# Fitting a minibinder to a Lachnospiraceae integrase

How does a small protein grip a surface where oily side chains lie among lysines and glutamates? It must shield the hydrophobic groups from water while leaving the charged ones solvated or paired. That is the problem posed by this site on a site-specific integrase from Lachnospiraceae, whose sequence here may represent a single domain.

Target sequence: MAVMKNQKTGMWEVRTYYKDWTGTRRQKTKRGFAKKSEAQEWERAFKLKDEMNINMKFKDFAELYLSDIQPRIKYNSFLTKKHIIETKILPYFGRRKLNEIRPADVIQWQNEIMKLKSNKTFL

The binder has 67 residues and meets the target with two helices and their flanking loops.

Starting design: MDEPLTKEQLDEFLELFFDFLQRLDDAADGDDGGDDGDDIPEELLIEFAEKLGRVLDLRPEEKKKGR

In silico complex, binder last:
């Protein structure tokens, strides 16, 4: 079982396996989830990453995620995720293949997101 | 010259991205009605960008200190 409760802390943890880029089987353990649902969602997201092709565009990956999650969450939650991905994420990363995302792309995105912080400060 | 993220860096990026998406779900589920303010998604985006910068050792020019 990949998701289990740590009886000492009362927190949830996930243990799962993946194959790294060298083809070596590795184990990932993530700890410290307050809710079981958080651990389960992390595991699904991790498995989705394991299924992804690093040569695929980020936009195609995002569409795969949205299609996968749509029947599992409330419609308003889905619309919120779709909107944020399409307006705040894809313009900066969507045309890049996952293995082609560069630090400069991340910095450009960070600079735009940090403008939101500045606007809030001066209101 | 600017090289793509390593697989390790990409994995960290995606982990933080999915953590951000999970936090959006938690915020939405905590309010049965629609949230009038857009501040919660913006705050979560800011946190994501800050965490990613620290994890990938990517710094906006804002932190440069002259000495």
């Amino acid at each position: 079982m990949a998701v289990m409760k740590n009886q000492k802390t009362g927190m949830w943890e996930v243990r799962t396996y993946y194959k790294d880029w060298t083809g070596t089987r590795r184990q990932k353990t993530k700890r410290g989830f307050a809710k079981k649902s958080e651990a389960q969602e992390w595991e699904r997201a991790f498995k989705l990453k394991d299924e992804m092709n690093i040569n695929m565009k980020f936009k195609d990956f995002a569409e795969l995620y949205l299609s996968d999650i749509q029947p599992r969450i409330k419609y308003n939650s889905f619309l919120t995720k779709k909107h944020i991905i399409e307006t705040k994420i894809l313009p900066y990363f969507g045309r890049r293949k996952l293995n082609e995302i560069r630090p400069a792309d991340v910095i450009q995105w960070q600079n735009e997101i940090m403008k939101l912080k500045s606007n809030k400060t001066f209101l | 010259m600017d090289e793509p993220l390593t697989k390790e860096q990409l994995d960290e990026f995606l982990e933080l991205f999915f953590d951000f998406l999970q936090r959006l779900d938690d915020a939405a589920d905590g309010d049965d009605g629609g949230d009038d303010g857009d501040d919660i998604p913006e705050e979560l985006l800011i946190e994501f960008a800050e965490k990613l910068g620290r994890v990938l050792d990517l710094r906006p020019e804002e932190k440069k200190k002259g000495r």

All structures and outcomes here are computed rather than measured, with each change in binding reflecting how a model judges the variant's interface. Each step makes several swaps in the baseline, the best design so far. Swaps always belong to the binder, and target residues are labelled as such.

## The hydrophobic faces of the helices

Step 1 makes D2N, A49Q, G53A and E61D. Binder D2 rests on target R102 and A104, and A49 on target W109, Q110 and I113. G53 grazes target Q110, while E61 has no lasting partner. Is predicted binding worse or better?

Result: Neither; it is about the same, and the starting design remains the baseline. Q49 still meets target W109 and I113 but loses the backbone hydrogen bond to Q110, and N2 only brushes its neighbours. There appears to be room for glutamine at position 49.

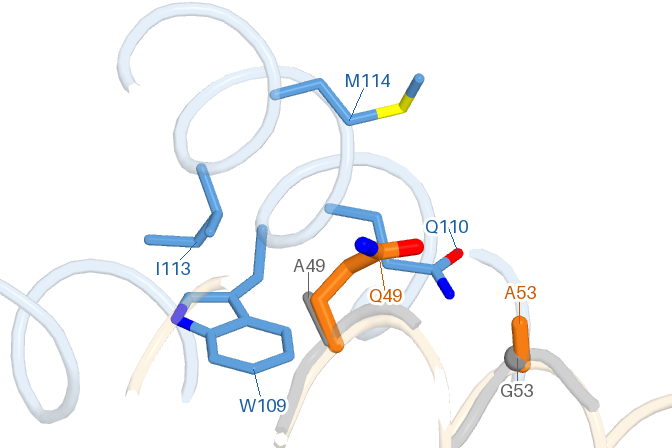
A49Q and G53A near target W109, Q110, I113 and M114, with old side chains gray, new ones orange and target residues blue. Dashes in these pictures mark polar contacts in a single prediction; the text counts only contacts that most of the models share.

Step 2 combines F13E, F20A, I46Q and L52K. On helix 1, F13 nestles against target F58, F93 and I101, and F20 against target I84. On helix 2, I46 meets target L116 and K117, and L52 meets target V106 and W109. What verdict describes the predicted effect?

Result: Decline. It is large, and the swaps are dropped. The binder cannot be placed reliably, probably because so much nonpolar surface is removed and charges now face oily patches.

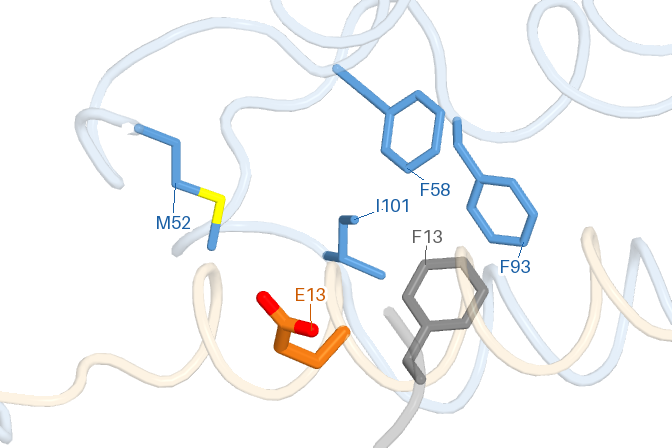
F13E, overlaid on the baseline pose, with target M52, F58, F93 and I101.

Step 3 tries L5I, F13S, D39Y and A49H. L5, in the opening loop, lies against target I101 and P103, its backbone hydrogen-bonded to that of I101. D39 forms a salt bridge with target K120, and F13 and A49 sit as before. Do these swaps hurt predicted binding?

Result: Yes, severely, and no trustworthy pose emerges. Serine may leave the space beside the target's phenylalanines unfilled, though any of the other swaps could contribute.

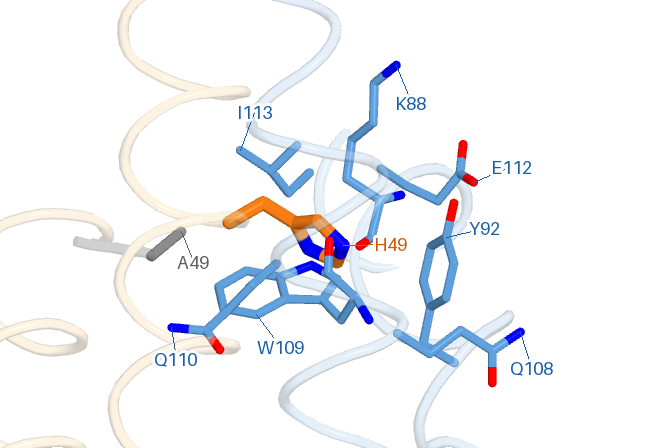
A49H, overlaid on the baseline pose, near target W109, Q110, E112 and I113.

Step 4 makes L5F, E8Q and L21K. Besides the loop leucine on target I101 and P103, this changes E8, which skims target W21, and L21, which contacts target Y65, K81 and I85. Is modelled binding worse or better?

Result: Far worse, with the binder's placement left uncertain. Lysine at 21 would bring a positive charge close to target K81 and into nonpolar surroundings, a plausible cost that cannot be separated from the added bulk at 5.

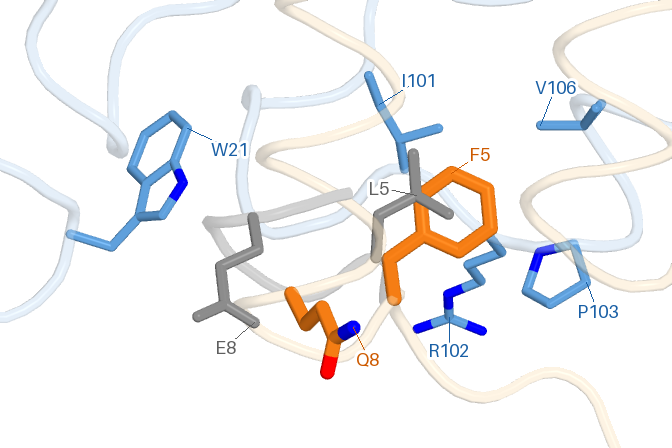
L5F and E8Q with target W21, I101, R102, P103 and V106.

Step 5 brings D11Y, D26E and A49Y. D11 pairs with the charge of target K49, D26 sits near the like charge of target E38, and A49 faces target W109, Q110 and I113. What is the predicted consequence?

Result: Decline, and a steep one. There is no dependable pose to interpret. As with histidine earlier, a rigid ring at 49 may crowd the target helix, but losing the salt bridge could also matter.

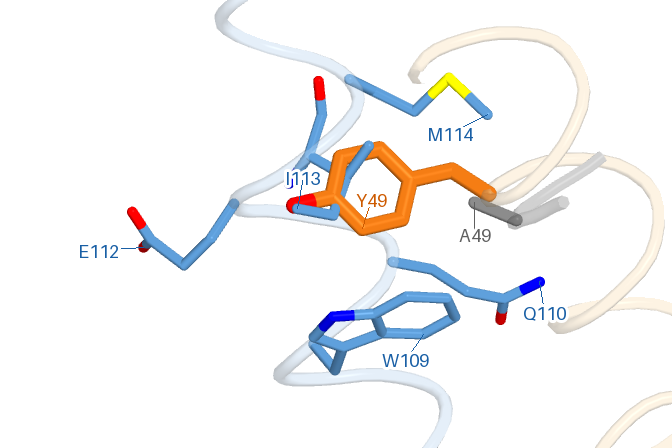
A49Y, overlaid on the baseline pose, beside target W109, Q110, I113 and M114.

## Helix 1 and the adjoining loops

Step 6 makes K7R, F18Y and D32T. K7 lies on target W21, F18 touches target A45, K49, F61 and Y65, and loop residue D32 grazes target K74. Does this hurt predicted binding?

Result: No, it is essentially unchanged, and the baseline stays. R7 keeps target W21, T32 has no stable partner, and Y18 retains only target Y65. Shedding that packing at no clear cost suggests F18 matters less than its contacts imply.

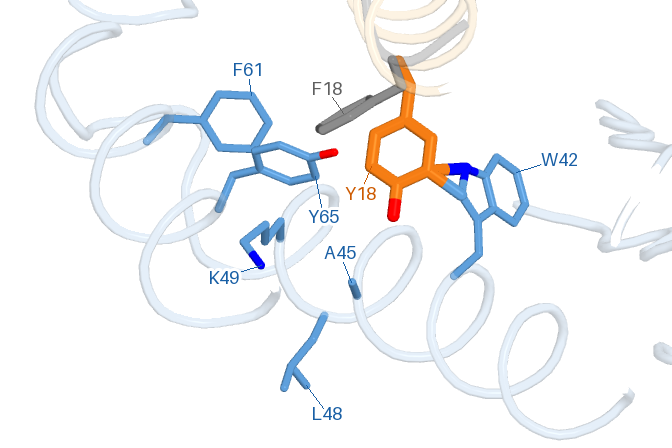
F18Y among target A45, K49, F61 and Y65.

Step 7 combines L5R, F18M, D32T and P41A. L5 holds the opening loop against target I101 and P103, P41 touches target I84, and F18 and D32 sit as just described. Is predicted binding worse or better?

Result: Worse. M18 keeps most of the old packing and A41 still reaches target I84, but R5 lets go. Nearby, D2 loses its hydrogen bond to target A104, and P4 leaves target E100. A loosened loop is the likeliest cause, although L5R is not tested alone.

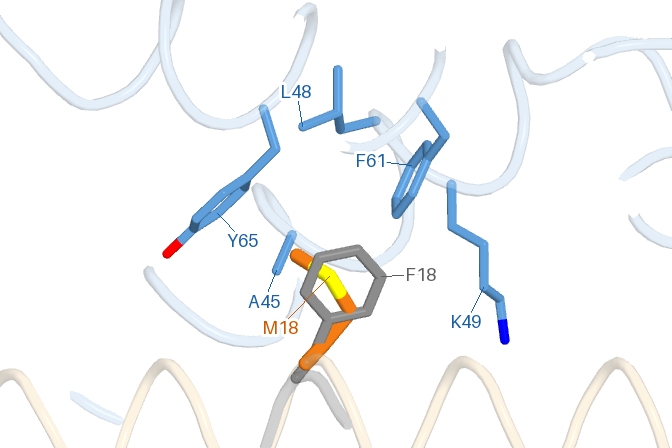
F18M with target A45, L48, K49, F61 and Y65.

Step 8 pairs E3D with L24M. E3 lightly touches target R102 and P103, and L24 leans on target K81. Which word sums up the predicted change?

Result: None, so neither swap is kept. D3 stays peripheral, and M24 reaches target I84 as well as K81, while A49 loses its packing on target Q110. Both swaps preserve the side chain's character, which probably explains the tolerance.

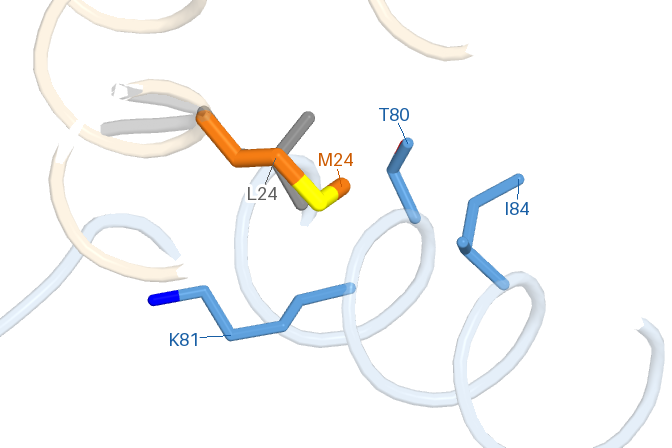
L24M beside target T80, K81 and I84.

Step 9 makes M1N, D25G and A49Q. M1 has no regular contact, D25 forms a salt bridge with target K81, and A49 lies on target W109, Q110 and I113. Does modelled binding suffer?

Result: No, it improves, and this variant becomes the baseline. The G25 backbone hydrogen-bonds to target S77, L24 and A28 settle on target T80, and D29 reaches target K74. Q49 adds a hydrogen bond to target Q110. The salt bridges to target K81 and K120 disappear.

Removing a side chain may let helix 1 approach more closely. Because A49Q brings no gain in step 1, D25G is an attractive explanation, but the swaps may act together.

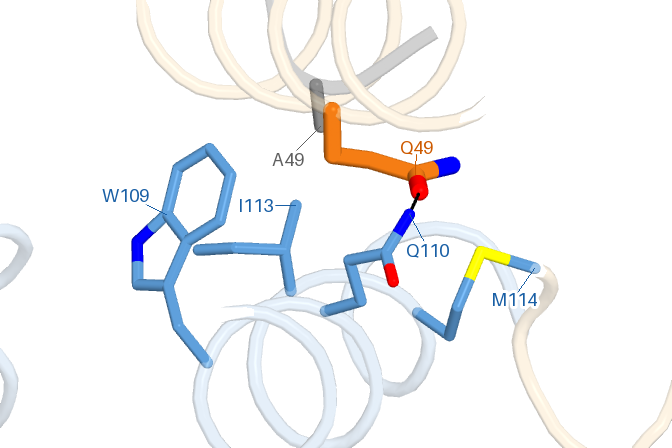
A49Q facing target W109, Q110, I113 and M114.

## Helix 2, the tail and the neighbouring core

Step 10 tries F18N, I46L and Q49M. F18 still meets target A45, K49, F61 and Y65, I46 touches target L116 and K117, and Q49 hydrogen-bonds to target Q110. Is predicted binding worse or better?

Result: Neither, and the baseline holds. N18 only skims target Y65, L46 shifts toward target I113, and E50 loses its salt bridge to target K117. M49 gives up the hydrogen bonds but extends to target M114, so packing may compensate for lost polar contacts.

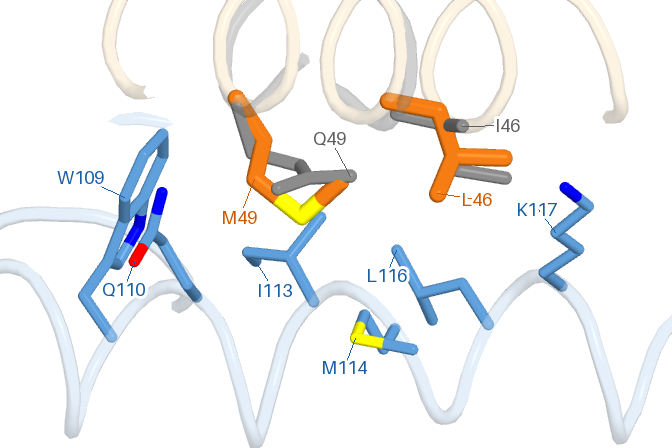
Q49M and I46L along target W109, Q110, I113, M114, L116 and K117.

Step 11 pairs D2N with P60F. D2 now rests on target R102 and makes a backbone hydrogen bond to it, while P60, in the tail, lies on target Q110 and M114. What is the predicted effect?

Result: None, and the swaps are set aside. N2 keeps the hydrogen bond, F60 finds no lasting contact, and L14 picks up target M52. The proline's packing seems dispensable.

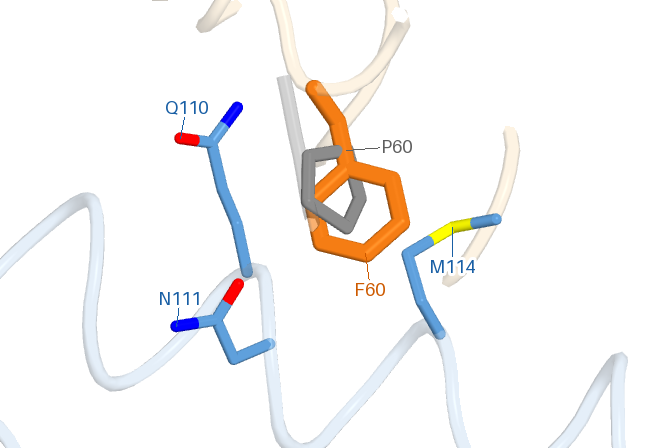
P60F with target Q110, N111 and M114.

Step 12 makes L21Q and L45W. L21 contacts target Y65 and I85, and L45, on helix 2, fits among target I84, K88, I113 and L116. Does the pair hurt predicted binding?

Result: Yes, it does. The binder adopts a different pose, with Q21 on target I84 and W45 on target Q110, I113 and M114. Tryptophan may be too large for the leucine's place, and glutamine too polar for its own.

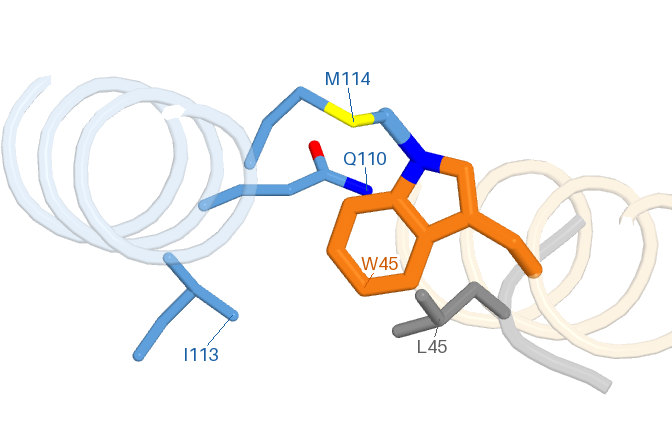
L45W with target Q110, I113 and M114, the old binder overlaid on the new pose.

Step 13 combines L21M, Q49M and E62A. L21 again starts on target Y65 and I85, Q49 is bonded to target Q110, and E62 has no settled partner. Is modelled binding worse or better?

Result: Neither, so the baseline stands. M21 keeps the leucine's contacts and adds target K81, while M49 again reaches target M114. A flexible, nonpolar chain appears to be an adequate substitute at 21.

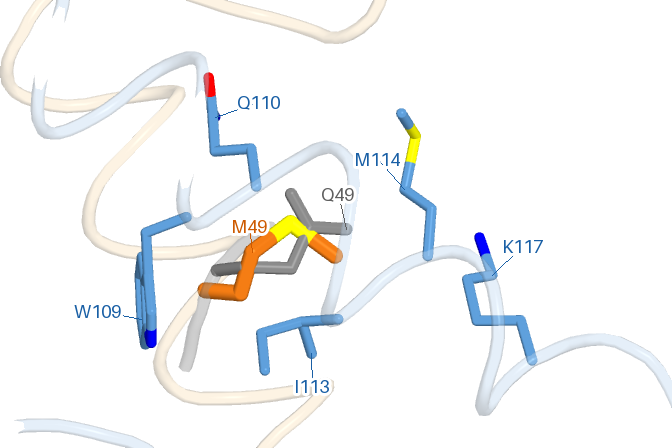
Q49M near target W109, Q110, I113 and M114.

Step 14 pairs E3M with F13I. E3 brushes target R102 and P103, and F13 occupies the patch formed by target F58, F93 and I101. What word captures the predicted consequence?

Result: Decline. M3 remains marginal, but I13 loses steady contact with the patch, and P4, K7 and L14 lose their packing on target E100, W21 and K49, respectively. Being hydrophobic is apparently not enough at 13: the shorter, branched isoleucine probably lacks the ring's reach.

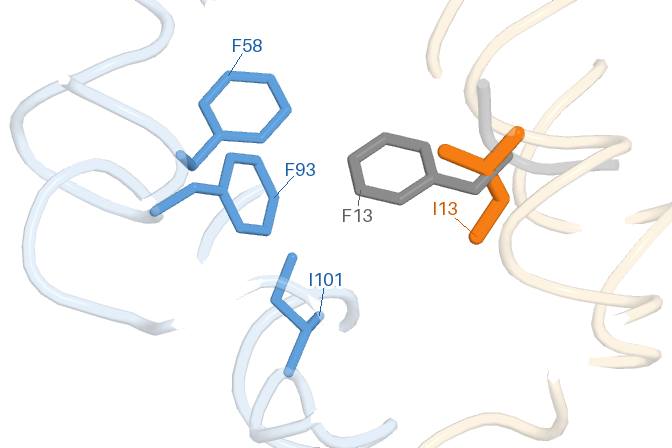
F13I opposite target F58, F93 and I101.

## Along both helices and the linker between them

Step 15 makes K7E, Q22N and I46L. K7 rests on target W21, Q22 grazes target E38 and E41, and I46 meets target L116 and K117. Does this weaken predicted binding?

Result: No, it is essentially unchanged, and nothing carries forward. E7 adds a hydrogen bond to target W21 and L46 moves toward target I113, while losses include E50's salt bridge to target K117. Position 7 seems to accept either charge.

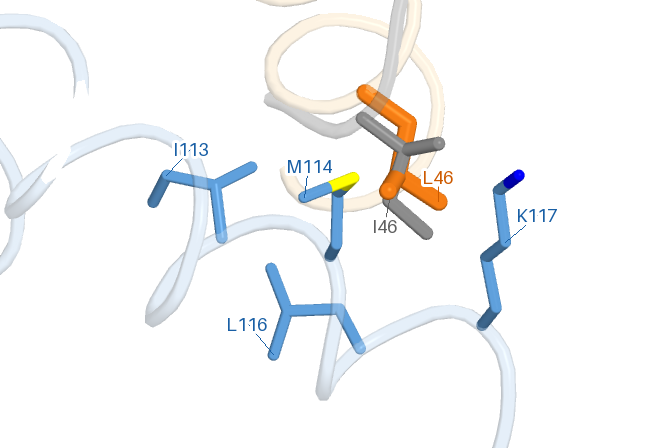
I46L beside target I113, M114, L116 and K117.

Step 16 brings E3K, G37K, P41V and R67Q. E3 skims target R102 and P103, P41 touches target I84, and neither G37 nor R67 has a stable contact. Is predicted binding worse or better?

Result: Better, and all these swaps enter the baseline. K37 lies against target T80 and hydrogen-bonds to it, V41 keeps target I84, and K3 and Q67 gain no contacts. Elsewhere, L14, A28 and L52 gain packing on target M52, S77 and W109, while D29 leaves target K74. The lysine's reach may secure the start of helix 2, though no swap is isolated.

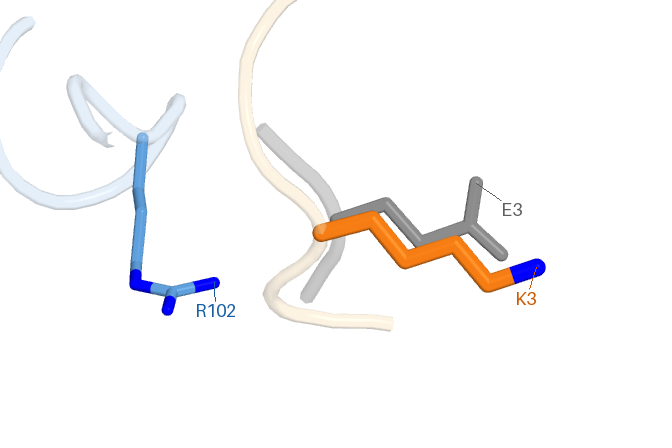
E3K near target R102.

Step 17 tries L21F, V41I and E61A. L21 sits on target Y65 and I85, V41 on target I84, and E61 has no consistent partner. How would one word describe the predicted effect?

Result: Decline, by a wide margin, leaving no reliable pose. Since methionine is tolerated at 21, the rigid, wider ring may simply not fit, although extra bulk at 41 could share the blame.

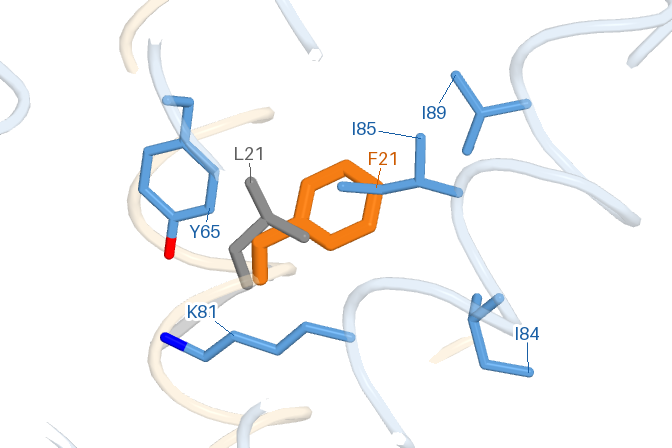
L21F, overlaid on the baseline pose, among target Y65, K81, I84, I85 and I89.

Step 18 pairs F18N with E42A. F18 contacts target A45, K49, F61 and Y65, and E42, on helix 2, lies against target L116. Do these swaps hurt predicted binding?

Result: No, they help, and both are kept. N18 touches only target A45, and L14 leaves target M52. However, A42 now meets target K120 as well as L116, D39 packs against target K120, and V41 reaches target L123. A small side chain at 42 may let helix 2 settle closer. F18N also appears in the neutral step 10, which points toward E42A without proving it responsible.

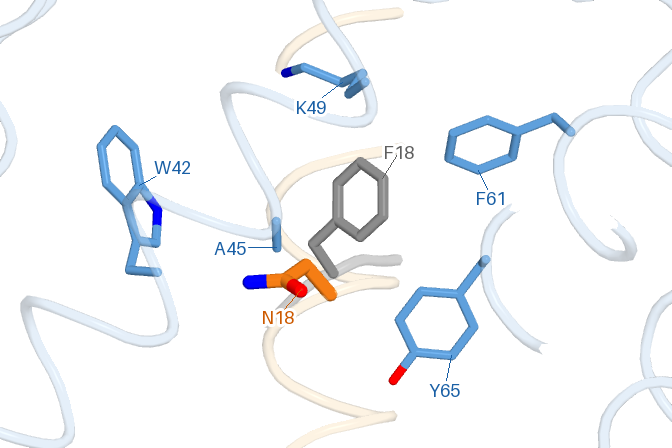
F18N with target W42, A45, K49, F61 and Y65.

## The whole interface

The best design comes from step 18 and carries M1N, E3K, F18N, D25G, G37K, P41V, E42A, A49Q and R67Q. It is predicted to bind far better than the start, with a confidently modelled interface.

Final design: NDKPLTKEQLDEFLELFNDFLQRLGDAADGDDGGDDKDDIVAELLIEFQEKLGRVLDLRPEEKKKGQ

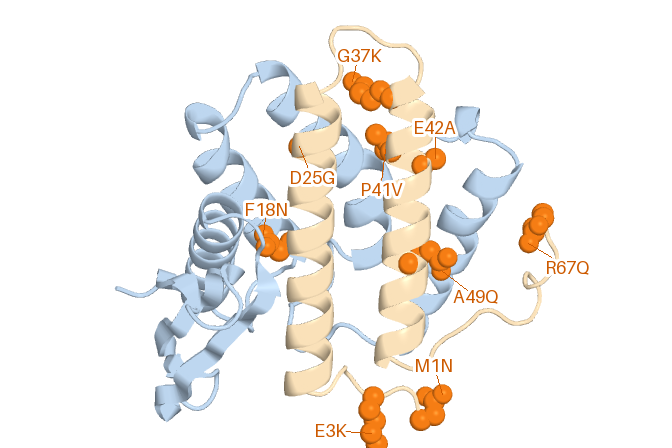
The final complex, with the target pale blue, the binder pale orange and side chains that differ from the start as orange spheres.

What does this target want from a binder? The predictions favor a closely fitted hydrophobic core: L5 on target I101 and P103, an aromatic F13 against target F58 and F93, leucine or methionine at 21 beside target Y65 and I85, and L45 against target I113 and L116. Binder F17, F20, F48 and L52 extend that surface.

Around the core, they favor small residues at binder positions 25 and 42, a lysine at 37 that reaches target T80, and a flexible chain at 49, where glutamine can hydrogen-bond to target Q110 and methionine is tolerated. Position 18 needs no ring.

Because the swaps come in groups, the warnings are inferences. The predictions argue against replacing L5 or F13, putting a polar, charged or aromatic side chain at 21, and crowding positions 45 or 49 with rings.